# A nanobody against a HicB-like antitoxin domain

The surface covered by the nanobody ran across a set of β-strands, over the loops beside them and onto a helix. Its strands displayed aromatic side chains and a histidine, while the helix mixed nonpolar groups with acidic ones. This surface belonged to the target, a HicB-like antitoxin domain-containing protein from Pseudomonadota. All structures and binding effects described here were predicted by computation, and none was measured.

Target sequence: MFLYIAIHKDAETGYGVTVPSLPGCFSYGNTLNQAIEEVKQAILFHIEGMLEDGKEPETNQPALETLITNPDYAGAQWFGIEVNIDHLTFKPERFNVSWPKYILNKVDTYVSQTHDTRSNFLAKAALERINRTEQNVGIAK

Starting nanobody: DVQLVESGGGLVQPGGSLRLSCAASESISDDSGLAWYRQGPGEQRELVAVILPGNYTEYADSVKGRFTISRDNAKNMVYLLMSNLRPEDTAVYYCNRYYGRPWGQGTQVTVSS

In silico complex, binder last:
Amino acid sequence: MFLYIAIHKDAETGYGVTVPSLPGCFSYGNTLNQAIEEVKQAILFHIEGMLEDGKEPETNQPALETLITNPDYAGAQWFGIEVNIDHLTFKPERFNVSWPKYILNKVDTYVSQTHDTRSNFLAKAALERINRTEQNVGIAK
Amino acid sequence: DVQLVESGGGLVQPGGSLRLSCAASESISDDSGLAWYRQGPGEQRELVAVILPGNYTEYADSVKGRFTISRDNAKNMVYLLMSNLRPEDTAVYYCNRYYGRPWGQGTQVTVSS
């Protein structure tokens, strides 16, 4: 995945990094190399958190000319980076399950009332259960 | 893991002001950043503001010129000063160090006449 990053530096500070296509994704480092390496990890965490929220990250970058002329980024230095996200596949996987009908009916009723989908609800529920279990390491089986 | 607690929300009239606070259970000082997000009714969570070490700040277009993020390192606090509030600013506001970190309870801001 290719991304533009904005480097924010003045004479008295380290290197701040922001990612325009992922609003709220940032890093900081005392050297440029450290800040860039940390932003690669921050991008992975940010994308993972978006997927857990049922959001798809924007994969298209703004045109560089649009970024460099934006007064909000005045004084920024611009870099293009590549981040490997192969382990965070966005492509849906289709699979078959066998569930008690009464449970599936409860799910379908709930998602209809909350304007959600069966697939999205079940994926979120599974992630919430996994996250709870991992927080209880050493307690849960 | 550092817990972040949001506070300072409330009911306010259009054109009013509020200051939100983000308190850490332990030091959040030194060379780290923090962001405010908000989630309105039936909406996805969206960025409001970022503060990095030094003086770099970033704001969503919808709040530029009205909101100010600031940090008090001595108190381990980050603030969001919201002015000229509008009904569309009604949301639960969250602070977080990065999007993938677990979200706190948030603080409700309601702007209505």

Residues are numbered sequentially along each chain, without an antibody numbering scheme. In the starting model, the binder's CDR2 lay across the strands, where V50 and L52 met target F26, P53 met target Y28, and Y56 met target H8 and T18. Y99 of CDR3 rested on the helix, and framework residues reached the adjoining loops. Each mutant was built from, and compared with, the best design so far, called the reference.

## CDR1 and the aromatic strand

Following L34F in CDR1, the target was predicted to be bound far worse than by the reference. The leucine had only grazed target F26, and with phenylalanine in its place no binding arrangement could be modelled with confidence. A second aromatic ring might seem a natural partner for F26, but the result suggested that this position could not accommodate its rigid bulk.

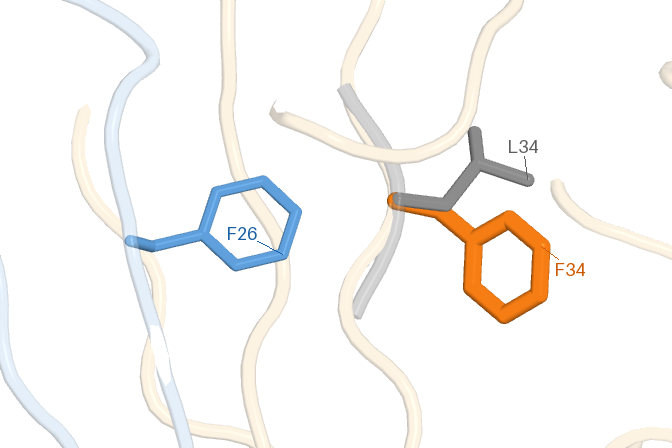
Binder mutation L34F near target F26, laid onto the earlier design's pose, with the old side chain in gray, the new one in orange and target residues in blue. Throughout, dashed lines are the polar contacts of just the one model drawn; only those that persist from model to model count as bonds in the text.

When the binder took on S32I and L34T together, its predicted engagement with the target was enhanced. S32 had made no lasting contact, whereas I32 brushed target F26 and Y28, and T34 kept the light touch on F26 that leucine had made. In CDR3, Y98 also began to pack against target F45. Isoleucine offers a nonpolar surface suited to aromatic rings, and threonine takes less room than leucine, but neither mutation was tested alone. Both were carried forward in the new reference.

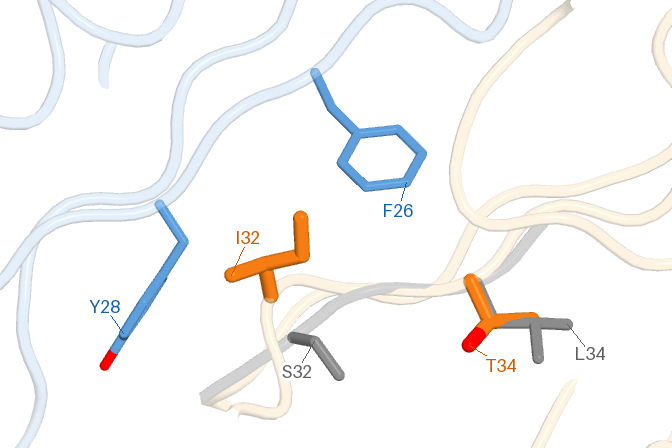
Binder mutations S32I and L34T with target F26 and Y28.

For G33D, between those two positions, the computed verdict on binding was strongly unfavorable. The glycine had lain at the edge of contact with target F26, and the aspartate mutant had no reliable docked structure. Any side chain might have crowded this spot or restricted the loop's backbone, and a carboxylate would also have been poorly solvated against a phenyl ring.

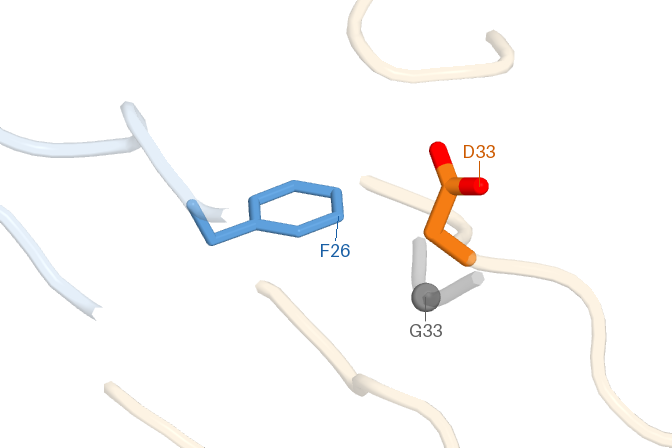
Binder mutation G33D beside target F26.

## Prolines and glycines along the strands and helix

In this binder, the CDR2 mutation P53I sharply reduced predicted binding. Proline had packed against target Y28, and isoleucine kept that contact while also reaching target T13. Elsewhere, binder E58 gained a hydrogen bond to target T18, and binder R101 packed against target E48 and E52. These added contacts did not explain the loss. One possibility was that the proline ring had held CDR2 in a useful shape.

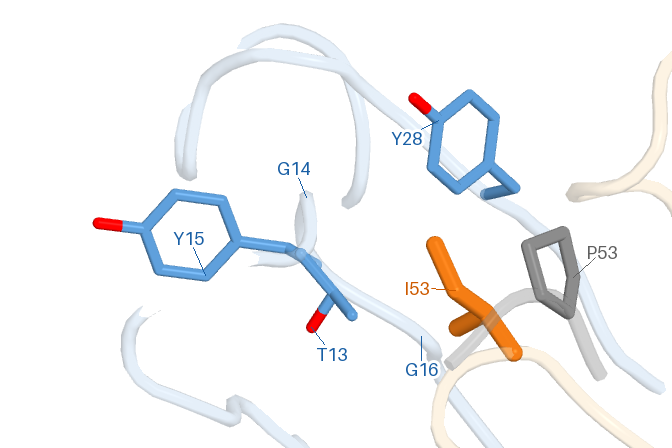
Binder mutation P53I with target T13, G14, Y15, G16 and Y28.

It appeared from the models that G100L, in CDR3, left affinity for the target much lower. G100 had skimmed F45 and G49 of the target helix, and the leucine mutant could not be placed with confidence. Two facing glycines let backbones approach closely, so a leucine may have pushed the loop away from the helix.

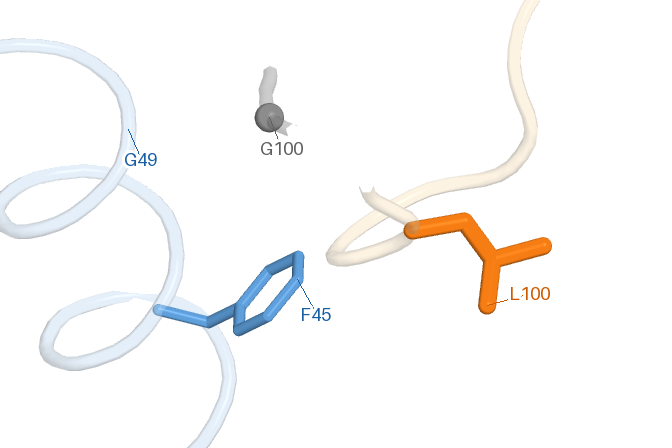
Binder mutation G100L, laid onto the earlier design's pose, with target F45 and G49.

Following G33K, back in CDR1, the target was expected to be held far more weakly than by the reference. Lysine packed against target F26, which glycine had hardly reached, and binder A35 joined it there. More contact therefore did not mean a better design. Since both an acid and a base had fared badly, the likely problem was the presence of a side chain or of a charge, whatever its sign.

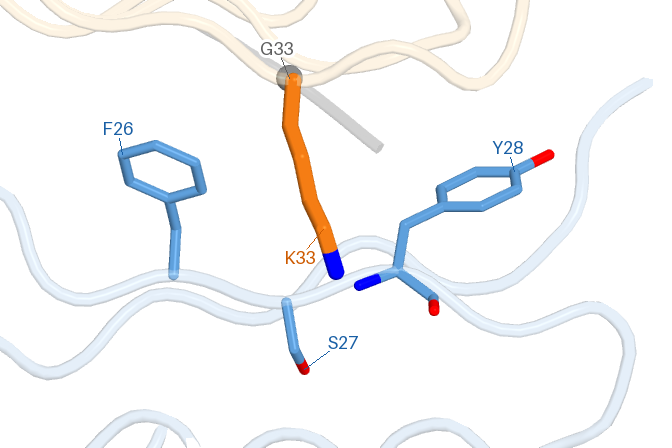
Binder mutation G33K with target F26, S27 and Y28.

With G54P in CDR2 and R101P in CDR3, the binder's modelled engagement was impaired. P54 packed against target D10 and T13, which glycine had only brushed. R101 had formed a salt bridge with target E52, and P101 merely rested against that residue. The lost charge pair was a plausible cost, as was the constraint that each proline placed on its loop, but the two mutations could not be judged separately.

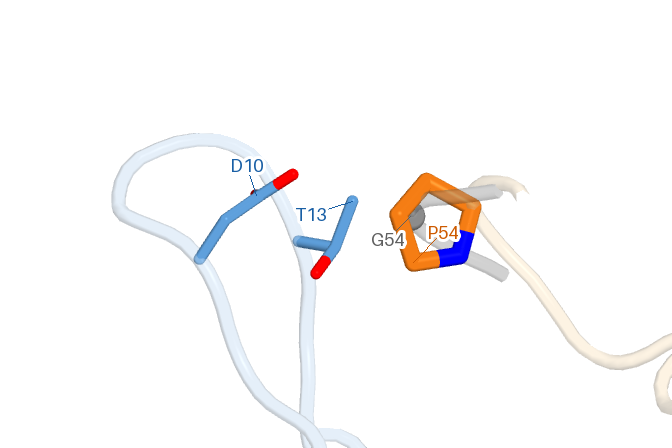
Binder mutation G54P with target D10 and T13.

## CDR2 and the surface around target H8

For the CDR2 pair Y56R and E58D, the predicted binding verdict was strongly unfavorable. Y56 had packed on target H8 and T18, while E58 had lightly touched target T18 and Y73. The mutant yielded no trustworthy pose. Arginine replaced a broad ring with a flexible, charged chain, and aspartate shortened the reach of the acid, so either could have contributed.

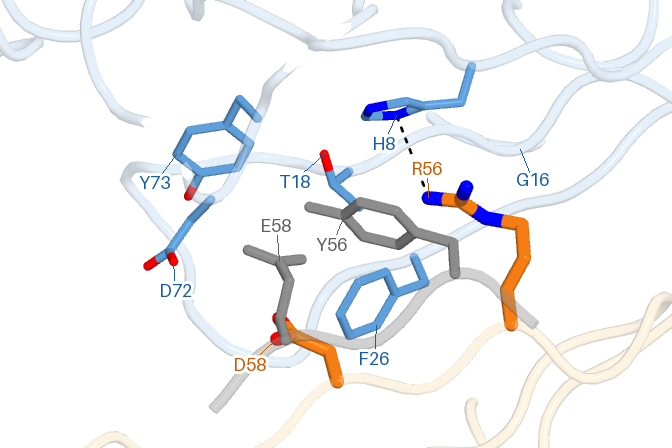
Binder mutations Y56R and E58D with target H8, G16, T18, F26, D72 and Y73.

In this binder, G54N boosted predicted binding. Where glycine had grazed target D10 and T13, asparagine formed a hydrogen bond to the backbone of target H8 and packed against target T13 and Y28. Binder I32 also settled more fully onto target F26. Asparagine tolerates many of the turn conformations that glycine adopts, so it probably preserved the loop while adding an amide, something proline could not offer. This mutant became the reference, now carrying S32I, L34T and G54N.

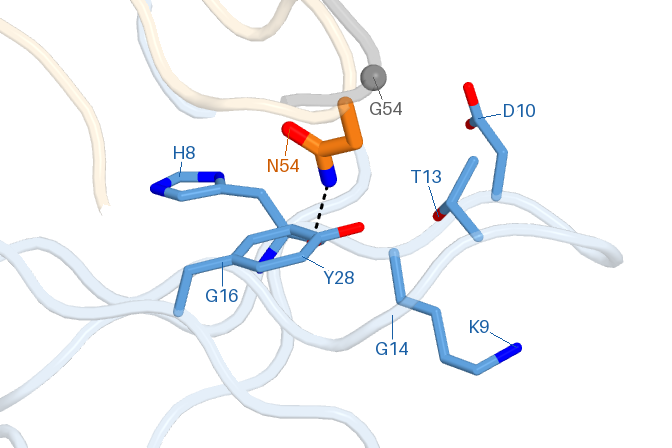
Binder mutation G54N with target H8, K9, D10, T13, G14, G16 and Y28.

The calculations suggested that N54G combined with Y56D left affinity much lower. The pair removed both the amide that bonded to the backbone of target H8 and the ring that covered target H8 and T18, and no dependable complex emerged. Because the previous reference had docked with glycine at position 54, the loss of the pose pointed to Y56D. A short, charged side chain was presumably a poor substitute for the ring.

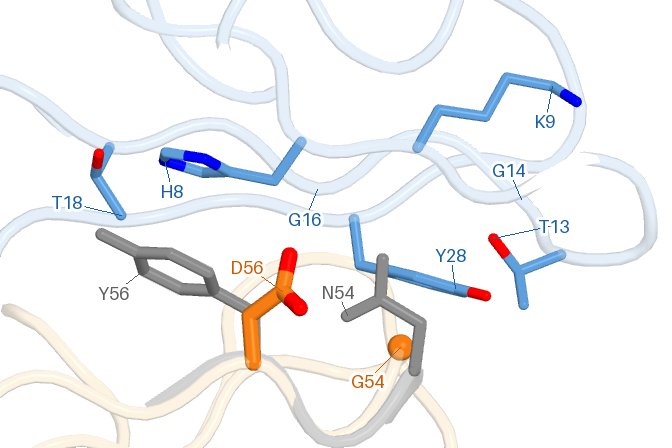
Binder mutations N54G and Y56D, laid onto the earlier design's pose, with target H8, K9, T13, G14, G16, T18 and Y28.

## The periphery and the aromatic contacts

Following P102H in CDR3, the target was predicted to be bound about as well as by the reference. Neither proline nor histidine made a persistent contact with the target, which probably explained the tolerance. The mutation offered no clear advantage and was not kept.

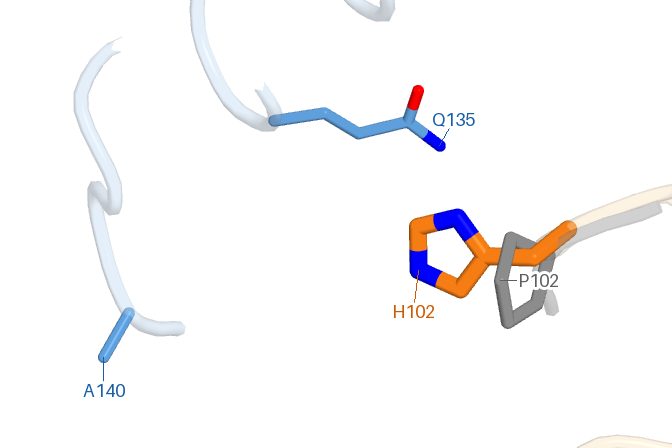
Binder mutation P102H with target Q135 and A140.

When the binder took on G33T in CDR1, its computed engagement was impaired. Threonine packed against target F26 more fully than glycine had, but binder I32 lost its own packing on that ring. In CDR3, Y98 left target A42, and R101 left target F45 while gaining a salt bridge with target E52. The penalty was milder than with aspartate or lysine, yet even this small, neutral side chain seemed to disturb how the binder sat.

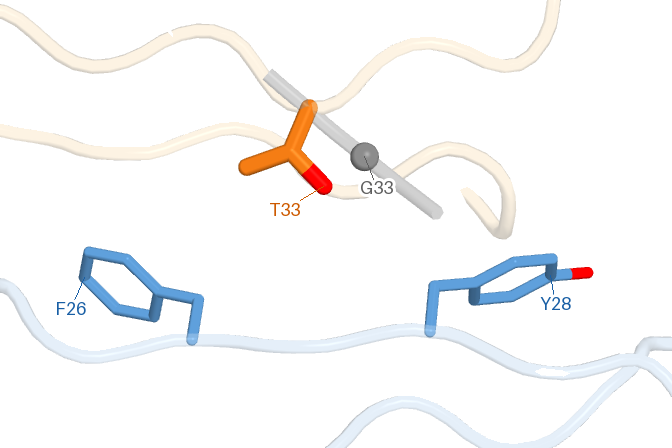
Binder mutation G33T with target F26 and Y28.

For Y56F in CDR2, the predicted verdict was essentially neutral. Phenylalanine packed on target H8 and T18 just as tyrosine had. Binder E58 gained a hydrogen bond to target Y73, while binder R101 lost its packing on target F45. The tyrosine hydroxyl thus appeared dispensable, although the reference retained it.

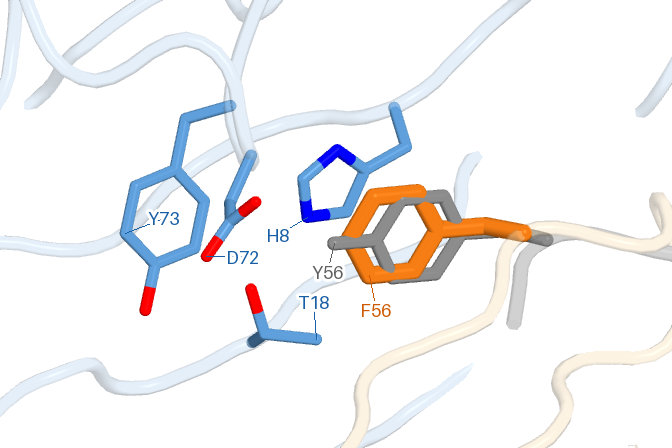
Binder mutation Y56F with target H8, T18, D72 and Y73.

In this binder, Y56G greatly reduced predicted binding. Glycine made no stable contact where the ring had covered target H8 and T18. Packing was also lost between binder I32 and target F26, and between binder R101 and target F45. Together with the phenylalanine, arginine and aspartate mutants, this suggested that the aromatic ring was what mattered at position 56.

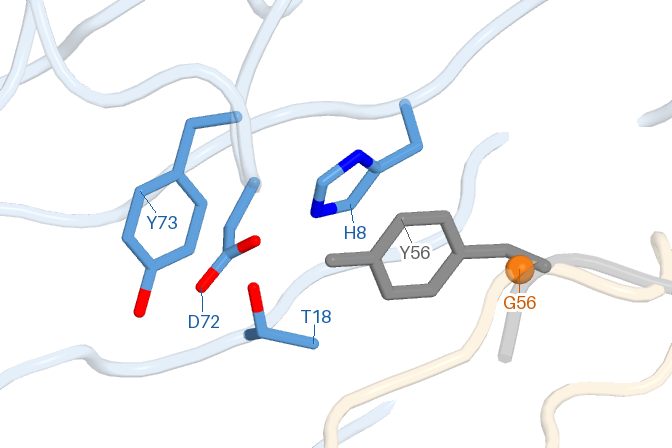
Binder mutation Y56G with target H8, T18, D72 and Y73.

It seemed from the prediction that Y99D, in CDR3, left affinity far lower. Y99 had packed against target H46, G49, M50 and D53 and formed hydrogen bonds to target D53 and K55, whereas aspartate packed only on target F45. Framework R45 of the binder lost its salt bridge with target D53 and its backbone hydrogen bond to target K55. New contacts, from binder A35 to target F26 and from binder R101 to target F45 and E52, did not compensate. A small acid probably could not fill the tyrosine's place and may have been repelled by the acidic helix.

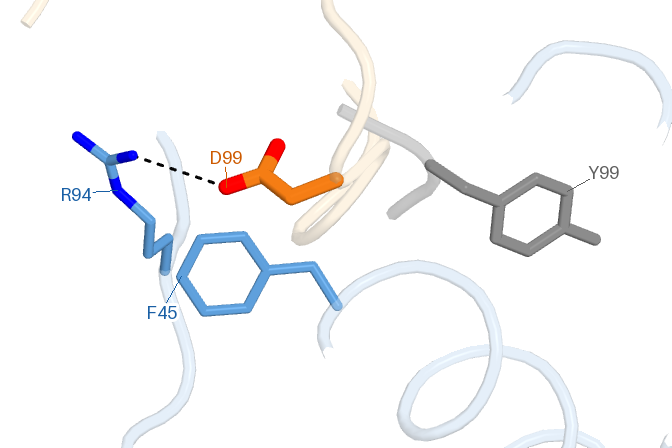
Binder mutation Y99D with target F45 and R94, the old binder laid onto the new pose.

## The interface as a whole

The best design carried S32I, L34T and G54N. It was predicted to bind far better than the starting nanobody, and its interface was modelled with confidence.

Final nanobody: DVQLVESGGGLVQPGGSLRLSCAASESISDDIGTAWYRQGPGEQRELVAVILPNNYTEYADSVKGRFTISRDNAKNMVYLLMSNLRPEDTAVYYCNRYYGRPWGQGTQVTVSS

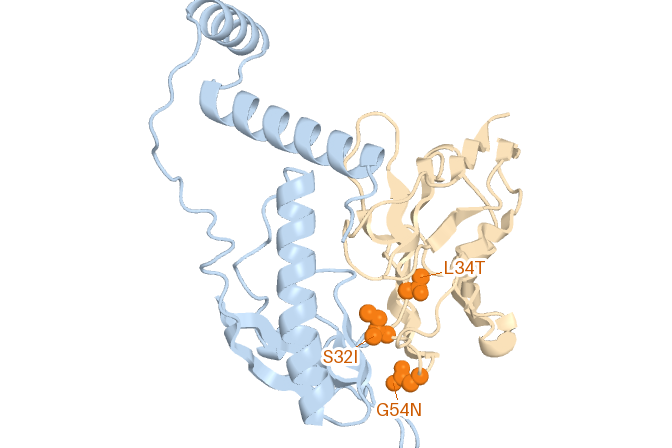
The final complex, with the target in pale blue, the binder in pale orange and the side chains that differ from the start as orange spheres.

On the target's strands, the predictions favored an aromatic ring at binder position 56 over target H8 and T18, an asparagine at 54 bonding to the backbone of target H8, and a proline at 53 against target Y28. Nonpolar I32, V50 and L52 of the binder surrounded target F26, with I32 favored only as a pair with T34.

On the helix, they favored keeping the large, hydrogen-bonding ring of binder Y99. Beside it, Y98 packed on target A42 and F45, and R101 paired with target E48. The binder's framework completed the interface, with Y37 and L47 at target G24, R45 at target D53 and K64 at target D72, although these positions were never varied.

The models argued against replacing the binder's glycines at 33 and 100, putting a bulky ring at 34, removing the ring at 56 or placing an acid at 99. They favored a binder that covered the target with rings and nonpolar groups, supplied well-placed polar partners and stayed small where the two proteins came close.